# Side-chain changes in a minibinder against a MerR family regulator

The starting design is an 81-residue minibinder whose two helices, joined by a short loop, lie against a largely helical surface of a MerR family transcriptional regulator from Gloeobacterales.

Target sequence, which may be one domain of the protein: MSSMDIRKKGYRIGELAHLAKVNPRTIDFYTREGLLDPLDRDDAHQHRYYSTAALDRLLLIKHLRGRHMSLAEIREHLKGMQQPEQREVIQTLQSLCQQIDSLHDQLEDVMPIAARSDRELLMGMTVEAMQKVATLTAVLTTLLT

Starting binder sequence: MSEEERKKEARKEFKEELEERIELLQDYEEFASEENEELIEKVEEKSEELADLARDYLNRMRNFVKGYAEDIEEYLEEEDE

Backbone model:
Amino acid sequence: MSSMDIRKKGYRIGELAHLAKVNPRTIDFYTREGLLDPLDRDDAHQHRYYSTAALDRLLLIKHLRGRHMSLAEIREHLKGMQQPEQREVIQTLQSLCQQIDSLHDQLEDVMPIAARSDRELLMGMTVEAMQKVATLTAVLTTLLT
Amino acid sequence: MSEEERKKEARKEFKEELEERIELLQDYEEFASEENEELIEKVEEKSEELADLARDYLNRMRNFVKGYAEDIEEYLEEEDE
Repeated sequence: MSSMDIRKKGYRIGELAHLAKVNPRTIDFYTREGLLDPLDRDDAHQHRYYSTAALDRLLLIKHLRGRHMSLAEIREHLKGMQQPEQREVIQTLQSLCQQIDSLHDQLEDVMPIAARSDRELLMGMTVEAMQKVATLTAVLTTLLT
Repeated sequence: MSEEERKKEARKEFKEELEERIELLQDYEEFASEENEELIEKVEEKSEELADLARDYLNRMRNFVKGYAEDIEEYLEEEDE
């Protein structure tokens, strides 16, 4: 199998071991410990394949072991990185909610006292609100693609 | 033209521009909310937490736009008196 086909099929344990310069038994051990996830393949063929993401994770584990981290410490470190995309999206949505609350507070501060001197602020708030509406659409579209 | 006439004309132009922008914001928010509700339904298949946060944001935005339009209209009417 040529190296150009790897992205569609994935790496066999031997190929992964060669690329990462580790013993294949180490890969099997990390898989059993839940530190590496094989591709979801038909087990009837009795072949286990790993993605490029698994190679990246294996190289990270190798690096952390070289820094004398225990497997338990590595597991906790990787837990903090589990689903970083989802965590970033959650933080973005929470920040957007806070930004809407801030716009509301700004409006409440301006309206009763000095609206004429704050005309540019009021105009800017309409533009900012439109941007916040568009931002949600962009976030959801990115998540789904 | 007196200074009072210039101020009155400038205020009239500001009122008209602000009212136009509010109408555009309301129209865009309504359109975008319908699109976002459809997107959120698809997101919910992946994560109920993300969908709930997105709905919370939509509701906050709707409430802001409604309150903004109402407060601005009241403000502009008070100044005309």

The binder's first helix follows the target from R119 to L144, passing hydrophobic residues such as M123, M130 and L140. Its second helix runs back along the target from Q86 to A115, with binder R60 forming a salt bridge to target D101. All structures here are computed, so every effect on binding is a prediction and not a measurement. Each round mutates the parent, the best binder so far, and is judged against it.

## Round 1: E35->D and F64->Y

Binder E35 grazes target T137, while F64 sits among target L103, H104, L107, M125 and A129. The double mutant underperforms in silico and yields no reliable pose. A hydroxyl may be unwelcome in the mostly nonpolar site around F64, but the shortened acid could also be responsible.

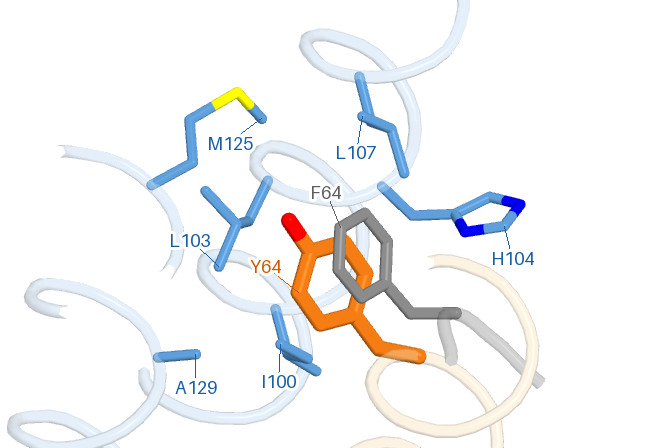
F64->Y near target L103, H104, L107 and M125, with the old side chain gray, the new one orange and target residues blue. Dashes in these pictures mark polar contacts in a single prediction; some don't hold up in repeat predictions, and the text doesn't count them.

## Round 2: L25->F and Y75->N

Binder L25 rests on target A129 and M130, and Y75 on target M111 and A115. The pair ranks far higher and becomes the parent.

F25 extends its contacts to target T126, while N75 keeps the tyrosine's partners. Nearby, binder R21 gains hydrogen bonds to target T126 and the backbone of target H18 and L19. The ring plausibly fills this site better than leucine, although neither mutation is tested alone.

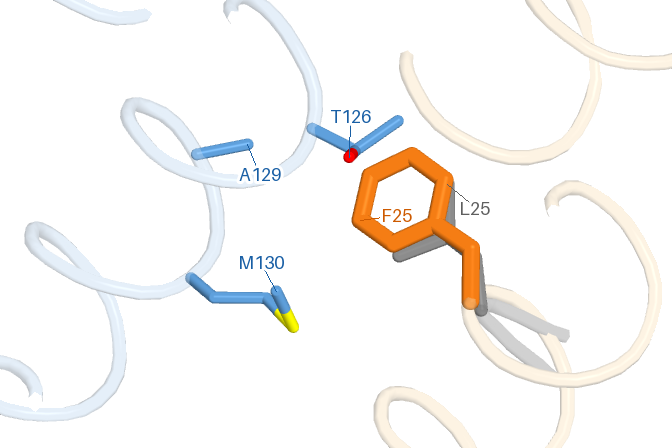
L25->F beside target T126, A129 and M130, with the old binder laid onto the new pose.

## Round 3: F31->R and L39->F

Binder F31 lies against target R7 and T52, and L39 against target L140 and L144. Together the mutations are predicted to be damaging.

The pose shifts. R31 contacts target R7 and Y11 and bonds to the backbone of G10, while F39 leaves both leucines for target T145. Binder E17 loses its salt bridge to target R119, so the new contacts may come at the expense of the wider fit.

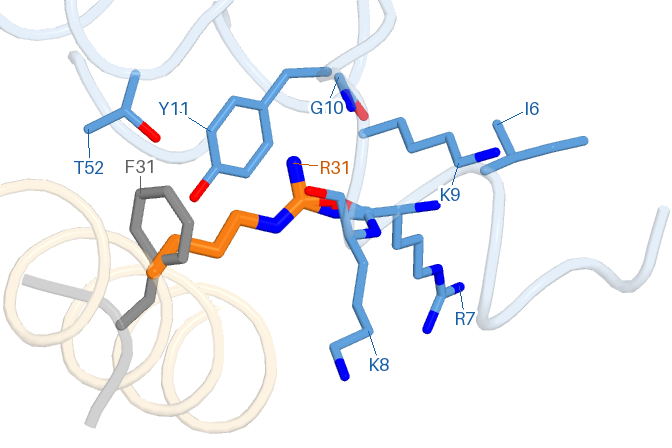
F31->R with target R7, G10, Y11 and T52.

## Round 4: Y28->F

In the parent, binder Y28 touches target L55, M130 and V133 and hydrogen-bonds to target D56. Removing its hydroxyl is predicted to destabilize the complex severely.

F28 retains only M130 and V133. Binder R21 also loses its backbone hydrogen bonds, and binder F31 parts from target T52. The bond to D56 therefore seems to help hold the first helix against the target's N-terminal region.

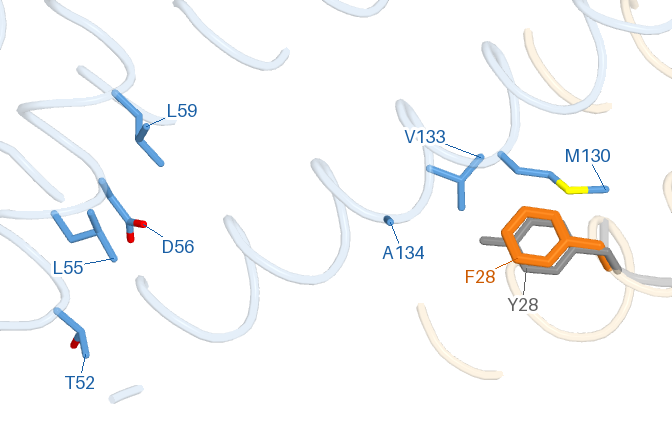
Y28->F among target L55, D56, M130 and V133.

## Round 5: D27->I and L53->V

Binder D27 contacts target S3, and L53 spans target I90, L93 and Q94. This variant ranks lower than the parent.

I27 adds a contact with target I6, but V53 reaches only L93. The shorter side chain may give up more packing than the isoleucine supplies.

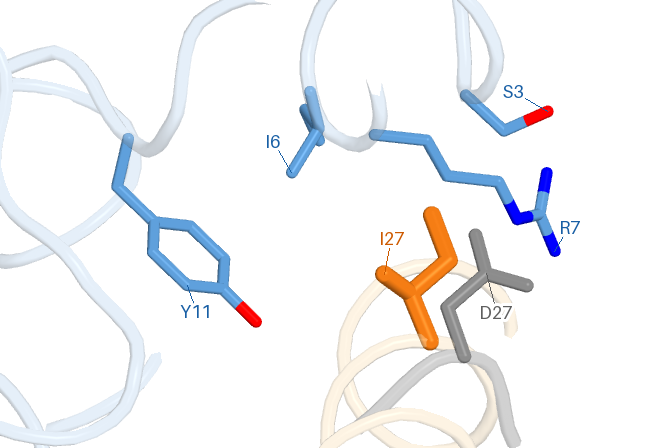
D27->I near target S3, I6 and R7.

## Round 6: L53->I and N75->H

Binder L53, with the same partners, now changes alongside N75, which touches target M111 and A115. The combination underperforms in silico.

H75 exchanges target A115 for A114, and I53, like valine, keeps only L93. Both replacements at 53 branch close to the backbone, suggesting that leucine's shape matters, although each comes with a second mutation.

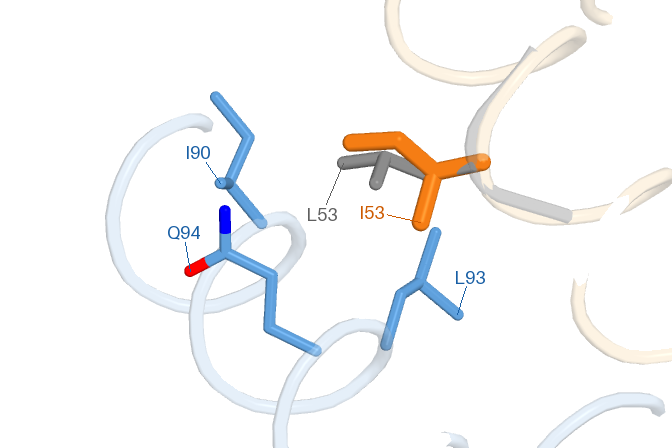
L53->I facing target I90, L93 and Q94.

## Round 7: Y57->V

Binder Y57 makes broad contact with target L96, C97, I100, K132, V133 and L136. Valine is predicted to be advantageous and is carried forward.

V57 touches a smaller, wholly aliphatic patch of target L93, L96 and L136. The tyrosine may be too bulky or too polar between these target helices, and its wider reach does not translate into a better predicted fit.

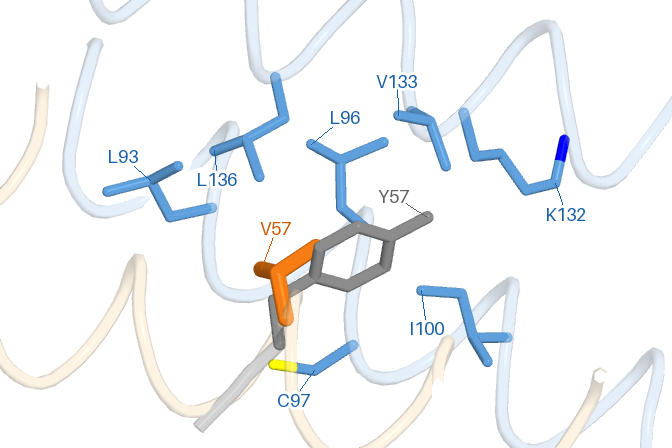
Y57->V amid target L93, L96, I100 and L136.

## Round 8: R21->Y and F25->W

Binder R21 packs against target L19, M123 and T126, hydrogen-bonding to T126 and the H18 and L19 backbone. F25 covers target T126, A129 and M130. The mutations are predicted to be tolerated, with no clear gain, so the parent stays.

Y21 preserves the bonds to L19 and T126 and adds contact with target K21, while W25 loses A129. A long polar side chain can apparently stand in for arginine, though opposing effects could be cancelling.

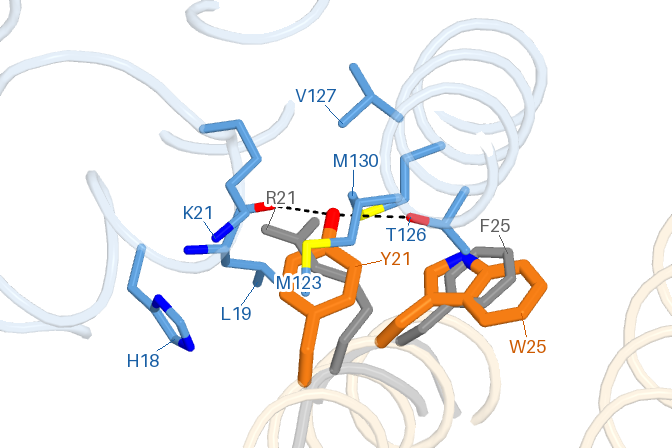
R21->Y and F25->W with target H18, L19, K21, T126 and M130.

## Round 9: Y68->S

Binder Y68 lies on target L107, L122 and T126 and hydrogen-bonds to the L122 backbone. The serine variant ranks lower.

S68 only brushes L107. Serine also carries a hydroxyl, but it probably needs the ring's length both to deliver that group and to fill the space.

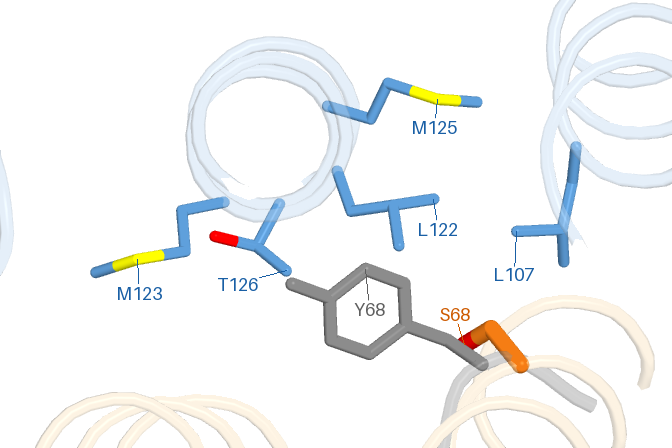
Y68->S near target L107, L122 and T126.

## Round 10: L50->I and M61->L

Binder L50 meets target Q86, V89, I90 and L143, while M61 meets target I100, A129 and V133. The double mutant outperforms the parent in silico and replaces it.

I50 loses I90, and L61 keeps only V133. Elsewhere, binder F14 gains target S117 and D118, and binder V43 gains target L140. The local contacts do not explain the improvement, which may reflect how the whole binder settles and cannot be assigned to either mutation.

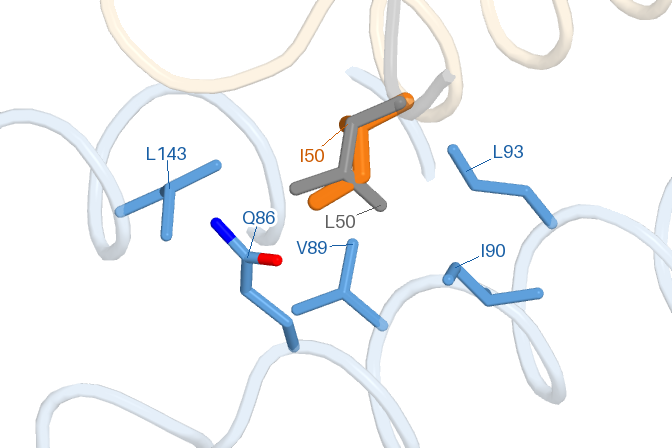
L50->I beside target Q86, V89, I90 and L143.

## Round 11: N36->T and Y68->L

Binder N36 touches target L136 and hydrogen-bonds to T137, while Y68 bridges target L107, L122 and T126. Changing both is predicted to be highly damaging.

T36 retains only L136 and L68 only L107, so each loses its hydrogen bond. Binder F14 also leaves target A115, R116 and S117. As with serine, the replacement at 68 seems unable to span the site, though the change at 36 may share the cost.

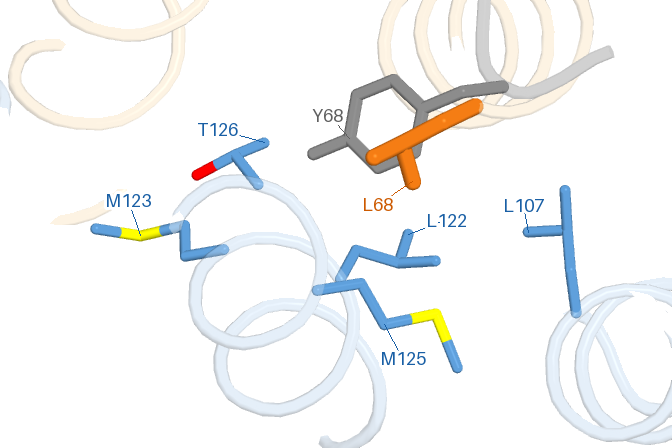
Y68->L with target L107, L122 and T126.

## Round 12: S47->A

Binder S47, in the connecting loop, makes only glancing contact with target Q86. The alanine variant ranks far lower, and no dependable pose emerges.

So slight a contact does not account for the result. Serine may help shape the turn between the binder's helices, but this remains conjecture.

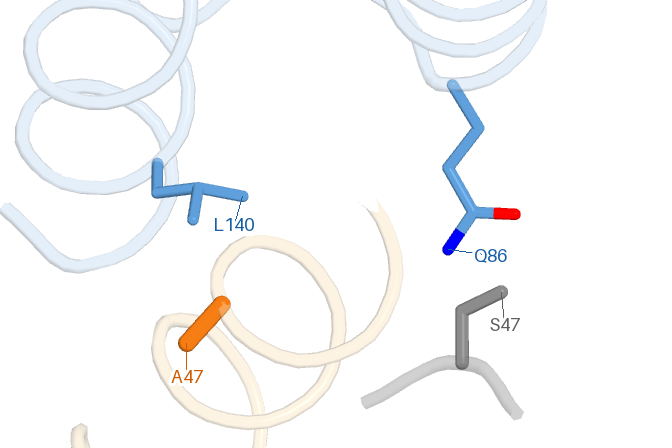
S47->A near target Q86 and L140, with the variant laid onto the earlier design's pose.

## Round 13: L39->E and D71->Y

Binder L39 packs against target L140 and L144, and D71 against target M111. The pair is predicted to destabilize the complex.

E39 keeps both leucines and hydrogen-bonds to target T141, while Y71 spreads across target L107, V110, M111, I113 and L122. A charge beside the leucines may outweigh these gains. Alternatively, the new ring may crowd its neighbors, since binder L18 loses target L122.

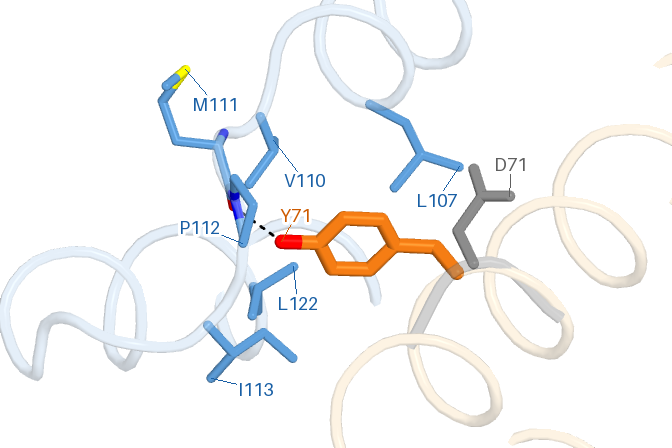
D71->Y among target L107, V110, M111, I113 and L122.

## Round 14: I72->Y

Binder I72 touches only target M111. Tyrosine is predicted to be tolerated, ranking about level with the parent, and is not adopted.

Y72 adds contact with target A115. This edge of the interface appears to have room for a ring without rewarding it.

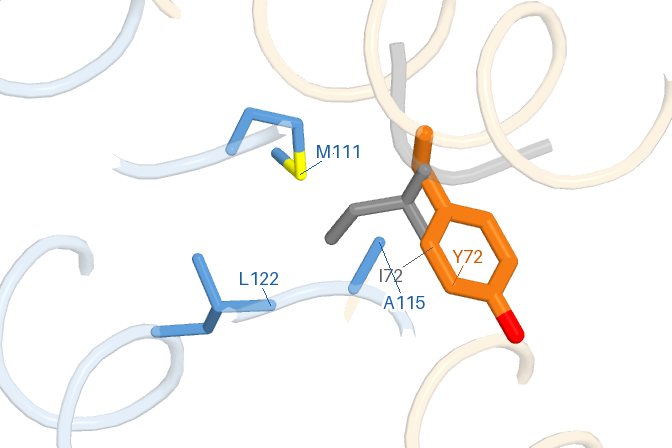
I72->Y next to target M111, A115 and L122.

## Round 15: F64->A

Binder F64 nestles against target L103, H104, L107 and A129. Alanine underperforms in silico by a wide margin.

A64 loses these partners and merely skims target I100, while binder F14 again leaves target A115 through S117. Truncation probably leaves a cavity. Taken with the less conclusive tyrosine variant, this points to a site suited to a large, nonpolar ring.

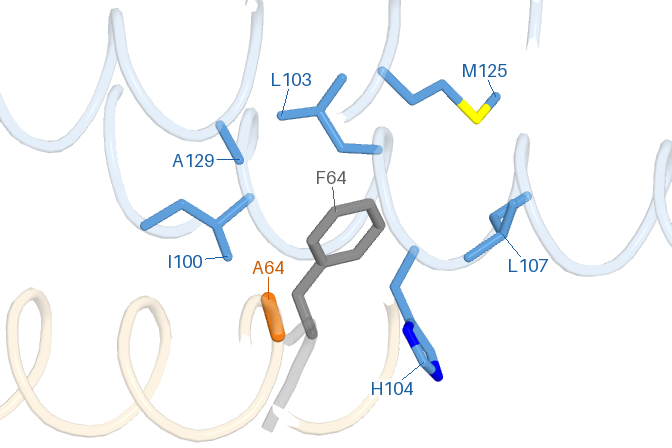
F64->A with target I100, L103, H104, L107 and A129.

## Round 16: F31->R and L39->K

Binder F31 contacts target R7 and T52, and L39 lies on target L140 and L144. Introducing positive charges at both positions is predicted to be damaging.

R31 moves to target K8 and hydrogen-bonds to Y11. K39, like glutamate, keeps the leucines and bonds to target T141. Arginine may suit the basic patch around target R7 and K8 poorly, and leucine may best match the nonpolar site at 39, but neither position is varied alone.

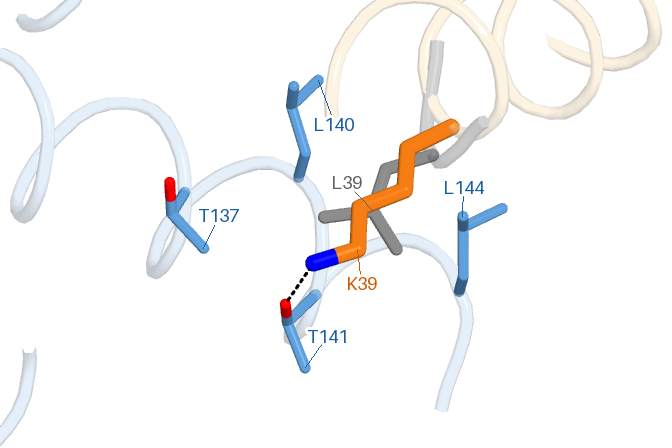
L39->K beside target L140, T141 and L144.

## Round 17: R21->S and Y68->G

Binder R21 hydrogen-bonds to target H18, L19 and T126, and Y68 to the backbone of target L122. This variant ranks far lower and cannot be placed with confidence.

Both replacements are probably too short to maintain those bonds or the surrounding packing, and glycine may also weaken the binder's helix.

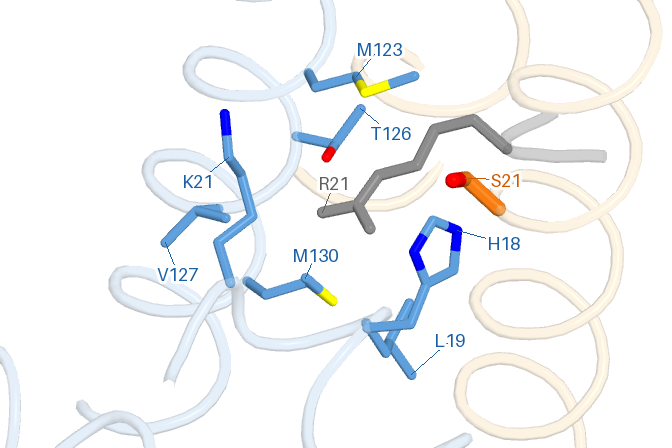
R21->S near target H18, L19 and T126, with the variant laid onto the earlier design's pose.

## The resulting design and the target's preferences

The best design is the parent from round 10, carrying L25->F, Y75->N, Y57->V, L50->I and M61->L. It ranks far higher than the starting design, and its interface is predicted with confidence.

Final binder sequence: MSEEERKKEARKEFKEELEERIELFQDYEEFASEENEELIEKVEEKSEEIADLARDVLNRLRNFVKGYAEDIEENLEEEDE

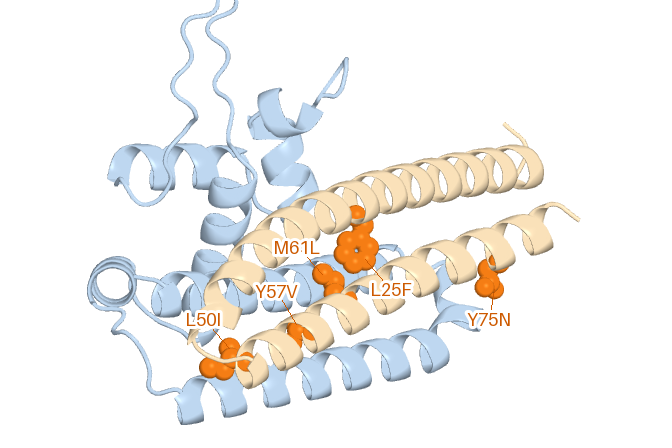
The final complex, with the target pale blue, the binder pale orange and side chains that differ from the start as orange spheres.

The predictions favor a hydrophobic interface secured by long polar side chains. Single mutations give the clearest support for binder F64 against target L103 and L107, Y28 bonding to target D56, and Y68 reaching the target L122 backbone. They also favor compact valine over tyrosine at binder position 57, and serine over alanine at loop position 47.

Paired mutations suggest, less firmly, an aromatic ring at binder position 25, a long hydrogen-bonding residue at 21, phenylalanine at 31, asparagine at 36 and leucine at 39 and 53. Binder I50, L61 and N75 belong to favored combinations, but their individual value is unknown.

The predictions argue against shrinking binder F64 or Y68 and against removing the Y28 hydroxyl, and more tentatively against charges at 31 and 39. Added bulk at 71 or 72 brings contacts but no predicted gain in the variants tried. This target appears to reward side chains matched to each site in shape and polarity more than it rewards extra contact.